The surface this binder covers belongs to PhoU, a phosphate-specific transport system accessory protein from an Actinomycetota bacterium. It is mostly helical, with acidic side chains, several arginines and some nonpolar residues. The binder is a 75-residue miniprotein. Every structure here is computed, and every binding outcome is inferred from those structures without any measurement.

Target sequence: MSRHLIREIEHLKKSILGLGALVEENLHKALEALESGNCTLAREVISTDPAIDEYEVEVEEEVLKILALHQPVAGDLRFIMAVAHIDNELERIGDLSANICARTIELAREARIAIPHTMLQMARRIELLLGKTLDALVQRDVALARRVLAEDREVDELFARLLGELKQAIREDIERLDSLIIVFTVARYLERMADRMTNICEAVIYMVEGEIVRHQDPSAVDELLERELGTTREL

Starting binder: SPEEYEKDGEKARRKFEFVKEKVLEFAREAGDPASIQRAKDILKLVSAFYKEVYPDHPEIVDAILRETLAELRAL

Backbone model:
Amino acid sequence: MSRHLIREIEHLKKSILGLGALVEENLHKALEALESGNCTLAREVISTDPAIDEYEVEVEEEVLKILALHQPVAGDLRFIMAVAHIDNELERIGDLSANICARTIELAREARIAIPHTMLQMARRIELLLGKTLDALVQRDVALARRVLAEDREVDELFARLLGELKQAIREDIERLDSLIIVFTVARYLERMADRMTNICEAVIYMVEGEIVRHQDPSAVDELLERELGTTREL
Amino acid sequence: SPEEYEKDGEKARRKFEFVKEKVLEFAREAGDPASIQRAKDILKLVSAFYKEVYPDHPEIVDAILRETLAELRAL
Repeated sequence: MSRHLIREIEHLKKSILGLGALVEENLHKALEALESGNCTLAREVISTDPAIDEYEVEVEEEVLKILALHQPVAGDLRFIMAVAHIDNELERIGDLSANICARTIELAREARIAIPHTMLQMARRIELLLGKTLDALVQRDVALARRVLAEDREVDELFARLLGELKQAIREDIERLDSLIIVFTVARYLERMADRMTNICEAVIYMVEGEIVRHQDPSAVDELLERELGTTREL
Repeated sequence: SPEEYEKDGEKARRKFEFVKEKVLEFAREAGDPASIQRAKDILKLVSAFYKEVYPDHPEIVDAILRETLAELRAL
């Protein structure tokens, strides 16, 4: 590995971790704004989301630069492609955080509504999962990444419980329909965040172990990588 | 929803158009046949990645891929 490639890979590591920190900060603020009904904090998150978008583009440029100039192979190529994937997933979590904030503002205008306890449990679980997800990335900790994959079931269970609670609440007071649909929308965003965190953890496992853990047919990507790398057994 | 589908497609288009721009910039600045071939190889690799990330919009990725390959061939 050349000295320039080593330096670019280290820069890319710092960049993806910097993006992770920004996304984590915005998620924390988004969930705090949701819980407290703080529209000022919600607007702050929405206003800072474009900075996450720009940061994601910068990471993507670094990836393309490395691919073009250094012809990385084997483990280095796996790392760079994993970073490209994680970069995209982190930006999607940033978008979802801004969407939660938009719903927080909408709730403040539509009705006086208490955030359901099950919703707050989901929010707390999601924030904890993001922290574990980023720790797994920082430390290249496959065991922690697999633990996050397993813990996704808890988010799914909380979502299913909340859906039942919302259906019953609508039946009891149809005039709350509009507010309860907004709450459902927030719950859906939280569940999608958990899906994004599992995608990040799958990319961490791929980075370290060299295996694709997705449900999709991996042959198209694997065939491209094998063709670019030849038939070597470096994986 | 139809609205979410359209927004996802718009994002896929914007992001892969950015890839097209950067790949062409690299190829034009380098100019040699080996660098142009490398640009084609990178484009194909990244297009496969984008089809995975945007599985509902393979036609958007394929259309931009075809356009960019045609521009690279003209260099």

Each mutant is built on, and compared with, the parent sequence, meaning the best design so far. Swaps are always in the binder. At the outset, the prediction cannot place the binder reliably on PhoU.

We begin with Lys44Glu/Ala48Gly, in the binder's second helix, and predicted affinity rises. The binder now has a credible placement, yet neither new residue holds a lasting contact with the target. The benefit may be indirect, and we cannot assign it to either swap. This mutant becomes the parent sequence.

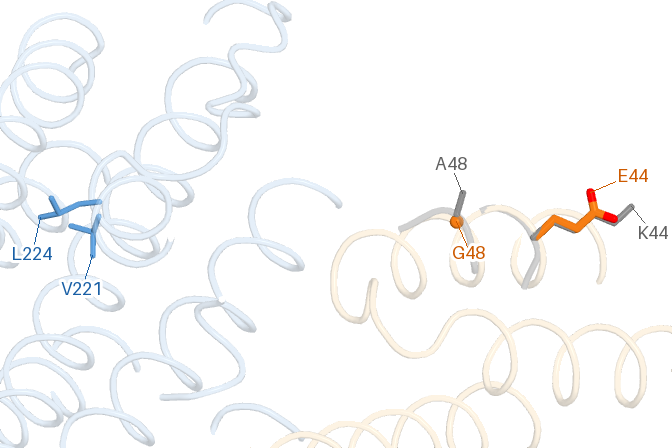
Lys44Glu/Ala48Gly with target Val221 and Leu224; in close-ups, old side chains are gray, new ones orange and target residues blue. Dashes in these pictures mark polar contacts in a single prediction; the text follows the consensus of the predictions, so the two can differ.

Glu52Asp, further along that helix, leaves predicted affinity about the same. Neither acid engages the target steadily in this background, so shortening the side chain appears to cost little. Glu52 stays.

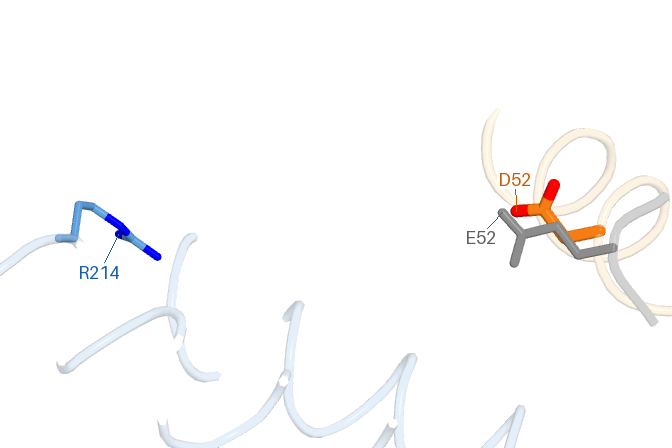
Glu52Asp with target Arg214.

With Phe49Leu, also in the second helix, predicted affinity rises sharply. Phenylalanine lies against target Met81, Ala84 and His85, whereas leucine touches only Ala84 and His85. New contacts appear elsewhere: binder Glu4 hydrogen-bonds to target Tyr189, binder Arg38 hydrogen-bonds to the backbone of target Ala68, and binder Tyr54 rests against target Arg92. Replacing a rigid ring with an aliphatic chain plausibly lets the whole binder seat better. Leu49 is carried forward.

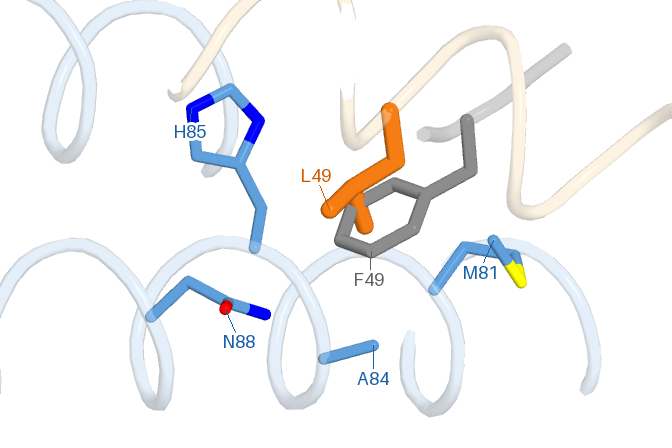
Phe49Leu with target Met81, Ala84, His85 and Asn88.

Lys11Asn/Leu49Phe changes the first helix and restores the ring in the second. Predicted affinity falls steeply, and the binder's placement becomes uncertain. In the parent sequence, Lys11 forms salt bridges with target Glu91 and Asp95, which neutral asparagine cannot do. We already know that phenylalanine is the poorer choice at 49, so both swaps may contribute. The pair is dropped.

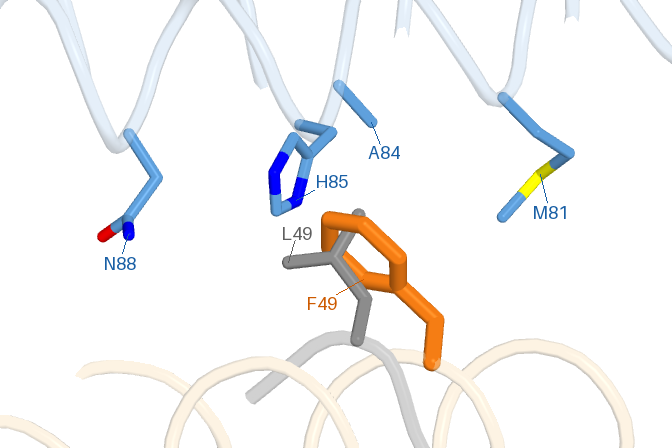
Leu49Phe with target Met81, Ala84, His85 and Asn88.

Next comes Phe26Arg/Ile42Phe, one swap in each helix. Predicted affinity falls a long way, with no reliable binding arrangement. Binder Phe26 normally covers target Ala68, while Ile42 meets Leu67 and Ala68. Arginine could bring an unwelcome charge to this nonpolar patch, and phenylalanine could crowd it, but the mutant does not separate these effects. Neither is kept.

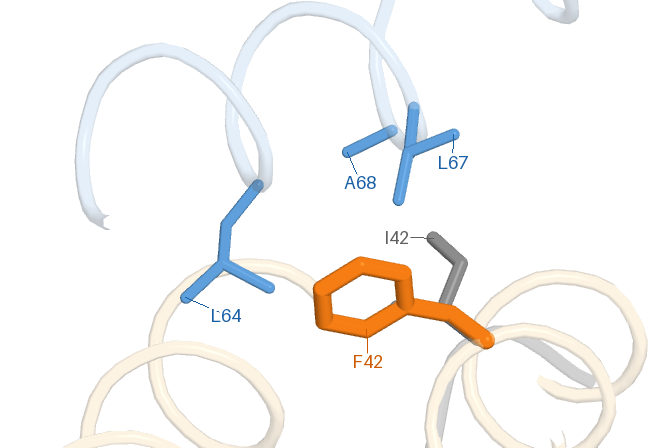
Ile42Phe, overlaid on the parent's pose, with target Leu64, Leu67 and Ala68.

Tyr50Lys, in the second helix, produces a large fall in predicted affinity. Tyrosine hydrogen-bonds to target Glu60, and the lysine mutant cannot be positioned with confidence. A positive charge near a glutamate looks attractive on paper, but the reach and shape of tyrosine may matter more. Tyr50 remains.

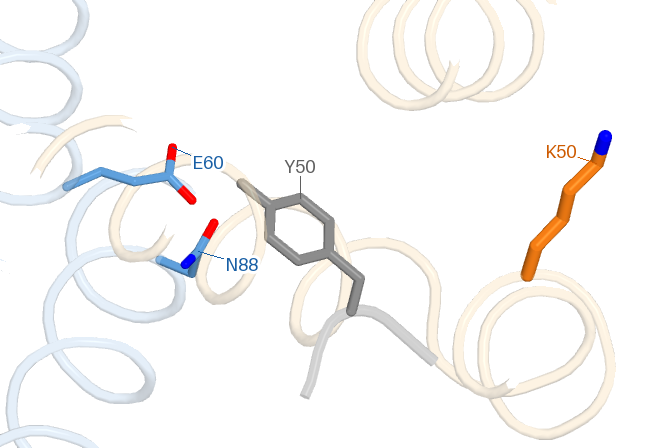
Tyr50Lys, overlaid on the parent's pose, with target Glu60 and Asn88.

Consider Lys11Tyr/Phe18Trp, both in the first helix. Predicted affinity falls markedly, and no dependable placement emerges. Tyrosine lacks the charge that Lys11 offers target Glu91 and Asp95. Tryptophan, meanwhile, may be too large for the spot where Phe18 leans on target Val57 and Glu61. Either could be responsible, and both are discarded.

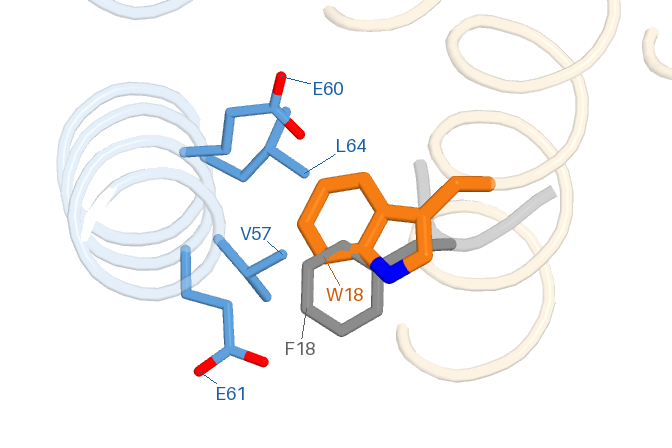
Phe18Trp with target Val57, Glu60, Glu61 and Leu64.

For Lys11Asp alone, predicted affinity falls. The salt bridges to target Glu91 and Asp95 give way to a negative charge close to Asp95. Lost attraction and added repulsion are both candidate explanations. The parent sequence stands.

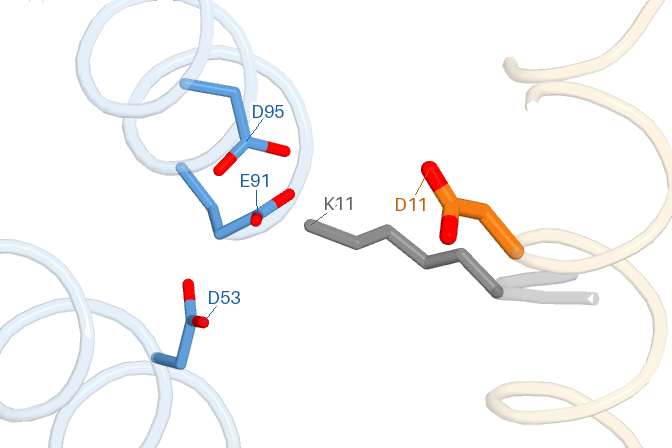
Lys11Asp with target Asp53, Glu91 and Asp95.

Under Lys11Ala, predicted affinity also falls. Alanine is small and neutral, and makes no persistent contact with the target. Since it introduces no repulsion, we can infer that the lysine's salt bridges are valuable in themselves. Lys11 is retained.

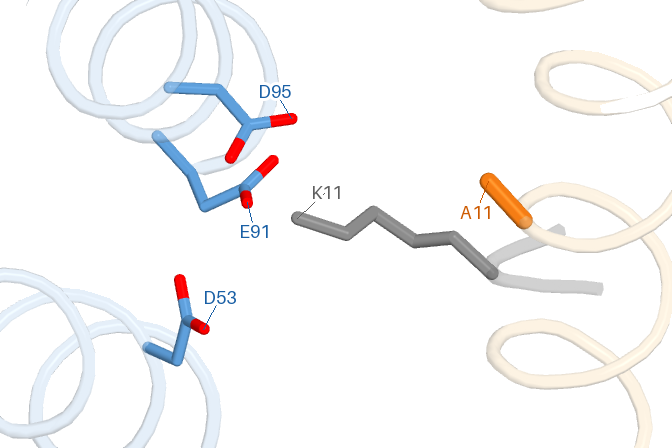
Lys11Ala with target Asp53, Glu91 and Asp95.

Back in the second helix, Val46Met makes predicted affinity rise. Valine only grazes target Leu64, while methionine settles against both Leu64 and Glu60. Its longer, flexible side chain probably fills space that valine leaves open. Notice that even a glutamate offers carbon atoms for this kind of packing. Met46 joins the parent sequence.

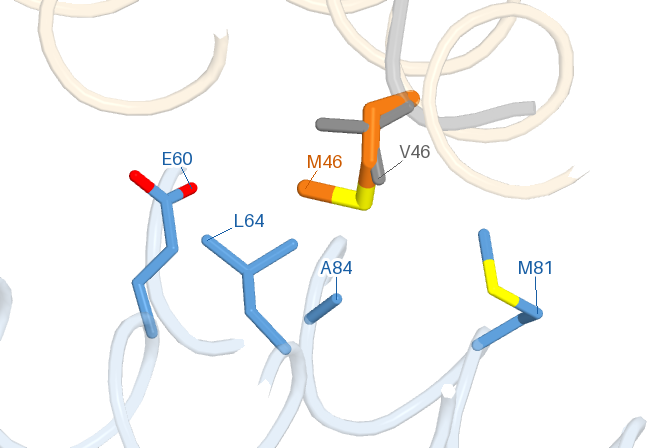
Val46Met with target Glu60, Leu64, Met81 and Ala84.

Asp8Asn/Lys11Arg makes conservative changes in the first helix, and predicted affinity falls. Binder Asp8 forms a salt bridge with target Arg92, which asparagine merely brushes. Arg11 preserves the bridges to Glu91 and Asp95, but also presses against Arg92, bringing like charges together. Elsewhere, binder Leu49 gains contact with target Met81, while binder Met46, Glu52 and Tyr54 lose their packing against target Glu60, His85 and Arg92, respectively. A disturbed charge pattern around Arg92 may shift the binder, though neither swap is isolated. Both are set aside.

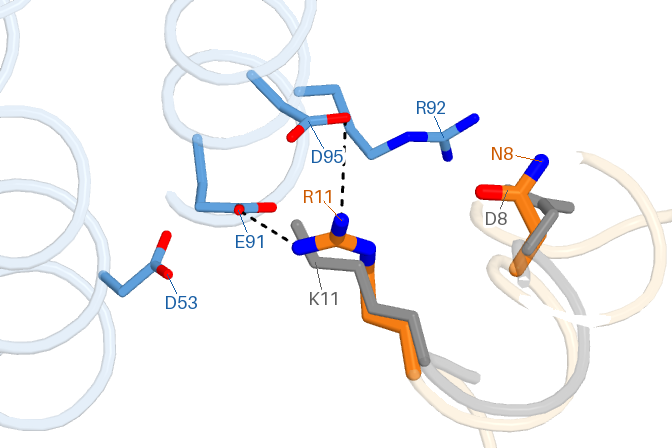
Asp8Asn/Lys11Arg with target Asp53, Glu91, Arg92 and Asp95.

Asp56Ser lies in the loop after the second helix. Predicted affinity falls sharply, leaving the binder without a trustworthy placement. Asp56 has no sustained contact with the target, so the contacts do not explain this result. It might support the binder's own loop structure, and it stays.

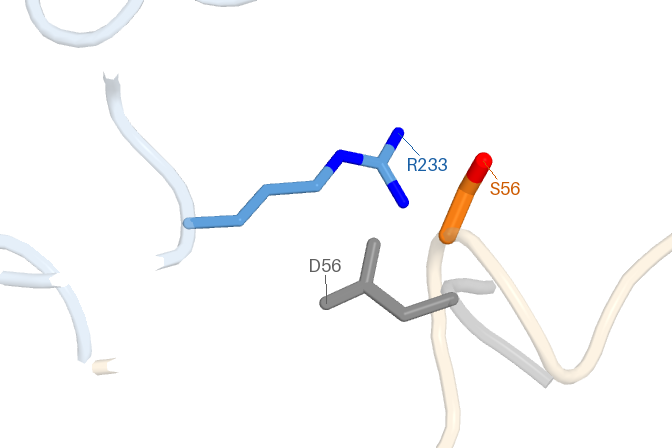
Asp56Ser, overlaid on the parent's pose, with target Arg233.

When Arg38Gln/Tyr50Phe is made in the second helix, predicted affinity falls heavily and the docking becomes unreliable. Arg38 lies along target Ala68 and Gln71, hydrogen-bonding to the backbone of the former and also to the latter. Tyr50 both touches and hydrogen-bonds to target Glu60. Glutamine shortens the reach at 38, and phenylalanine removes the hydroxyl at 50. Lost hydrogen bonds are a reasonable explanation, but we cannot apportion the effect. The parent sequence is unchanged.

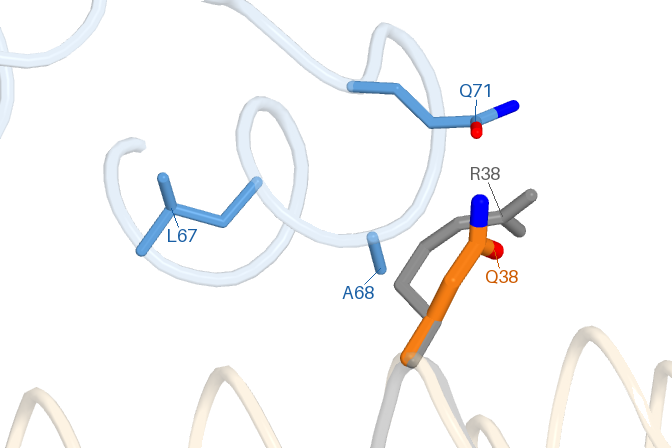
Arg38Gln, overlaid on the parent's pose, with target Leu67, Ala68 and Gln71.

Predicted affinity holds roughly level with Pro2Tyr, at the start of the first helix. Proline touches target Glu234, whereas tyrosine finds no regular partner. That peripheral contact therefore seems to contribute little. Pro2 is kept.

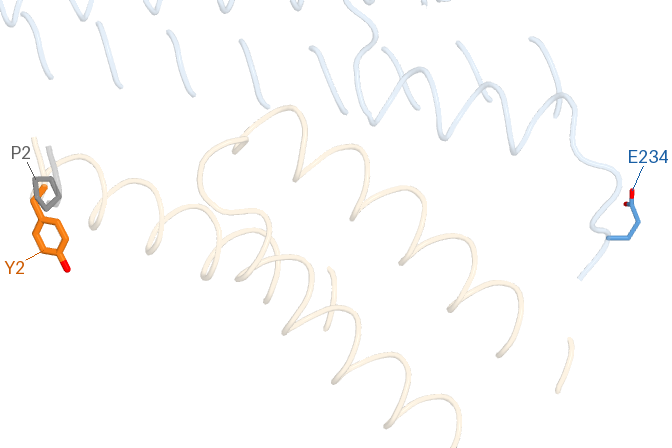
Pro2Tyr with target Glu234.

Leu49Met makes no appreciable difference to predicted affinity. Methionine meets target Ala84 and His85 just as leucine does, suggesting that the site accepts either aliphatic shape. Leu49 stays.

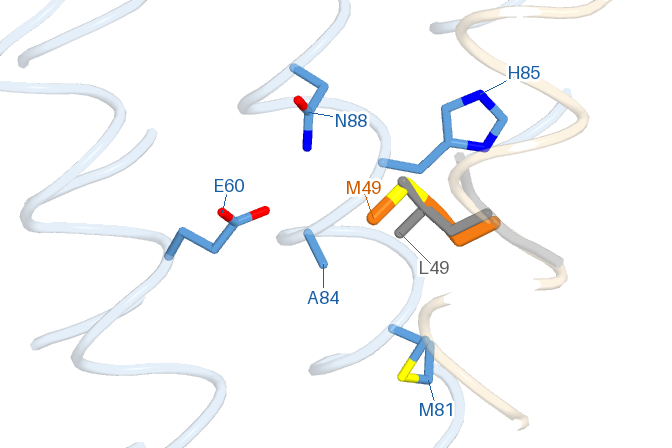
Leu49Met with target Glu60, Met81, Ala84, His85 and Asn88.

The best design overall is Lys44Glu/Val46Met/Ala48Gly/Phe49Leu. Its predicted affinity is far above that of the starting binder, and its interface is modelled with confidence.

Final binder: SPEEYEKDGEKARRKFEFVKEKVLEFAREAGDPASIQRAKDILELMSGLYKEVYPDHPEIVDAILRETLAELRAL

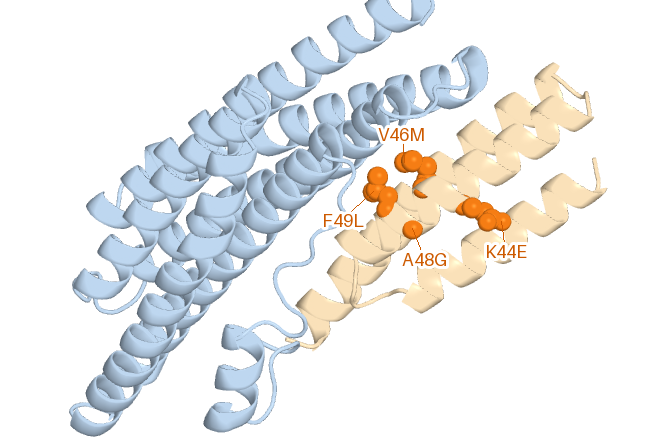
The final complex, with the target pale blue, the binder pale orange and side chains that differ from the start as orange spheres.

What does this target want? The predictions favor a nonpolar center bordered by well-matched polar groups. On the binder's second helix, they favor methionine over valine at 46, reaching target Glu60 and Leu64, and leucine or methionine over phenylalanine at 49, against Ala84 and His85. Binder Phe18, Phe26 and Ile42 extend the packing across target Val57, Glu61, Leu67 and Ala68, although they were changed only in pairs.

Among the polar positions, the predictions favor lysine at 11, facing target Glu91 and Asp95, and tyrosine at 50, facing Glu60. With less direct evidence, they support an acid at 8 opposite target Arg92, and arginine at 38 beside Ala68 and Gln71. Binder Glu44, Gly48 and Asp56 are worth retaining despite making no steady target contact, while positions 2 and 52 tolerate the swaps tried. The predictions argue against removing or reversing the charge at 11, putting lysine at 50 or serine at 56, and adding bulky rings to the snug parts of the interface.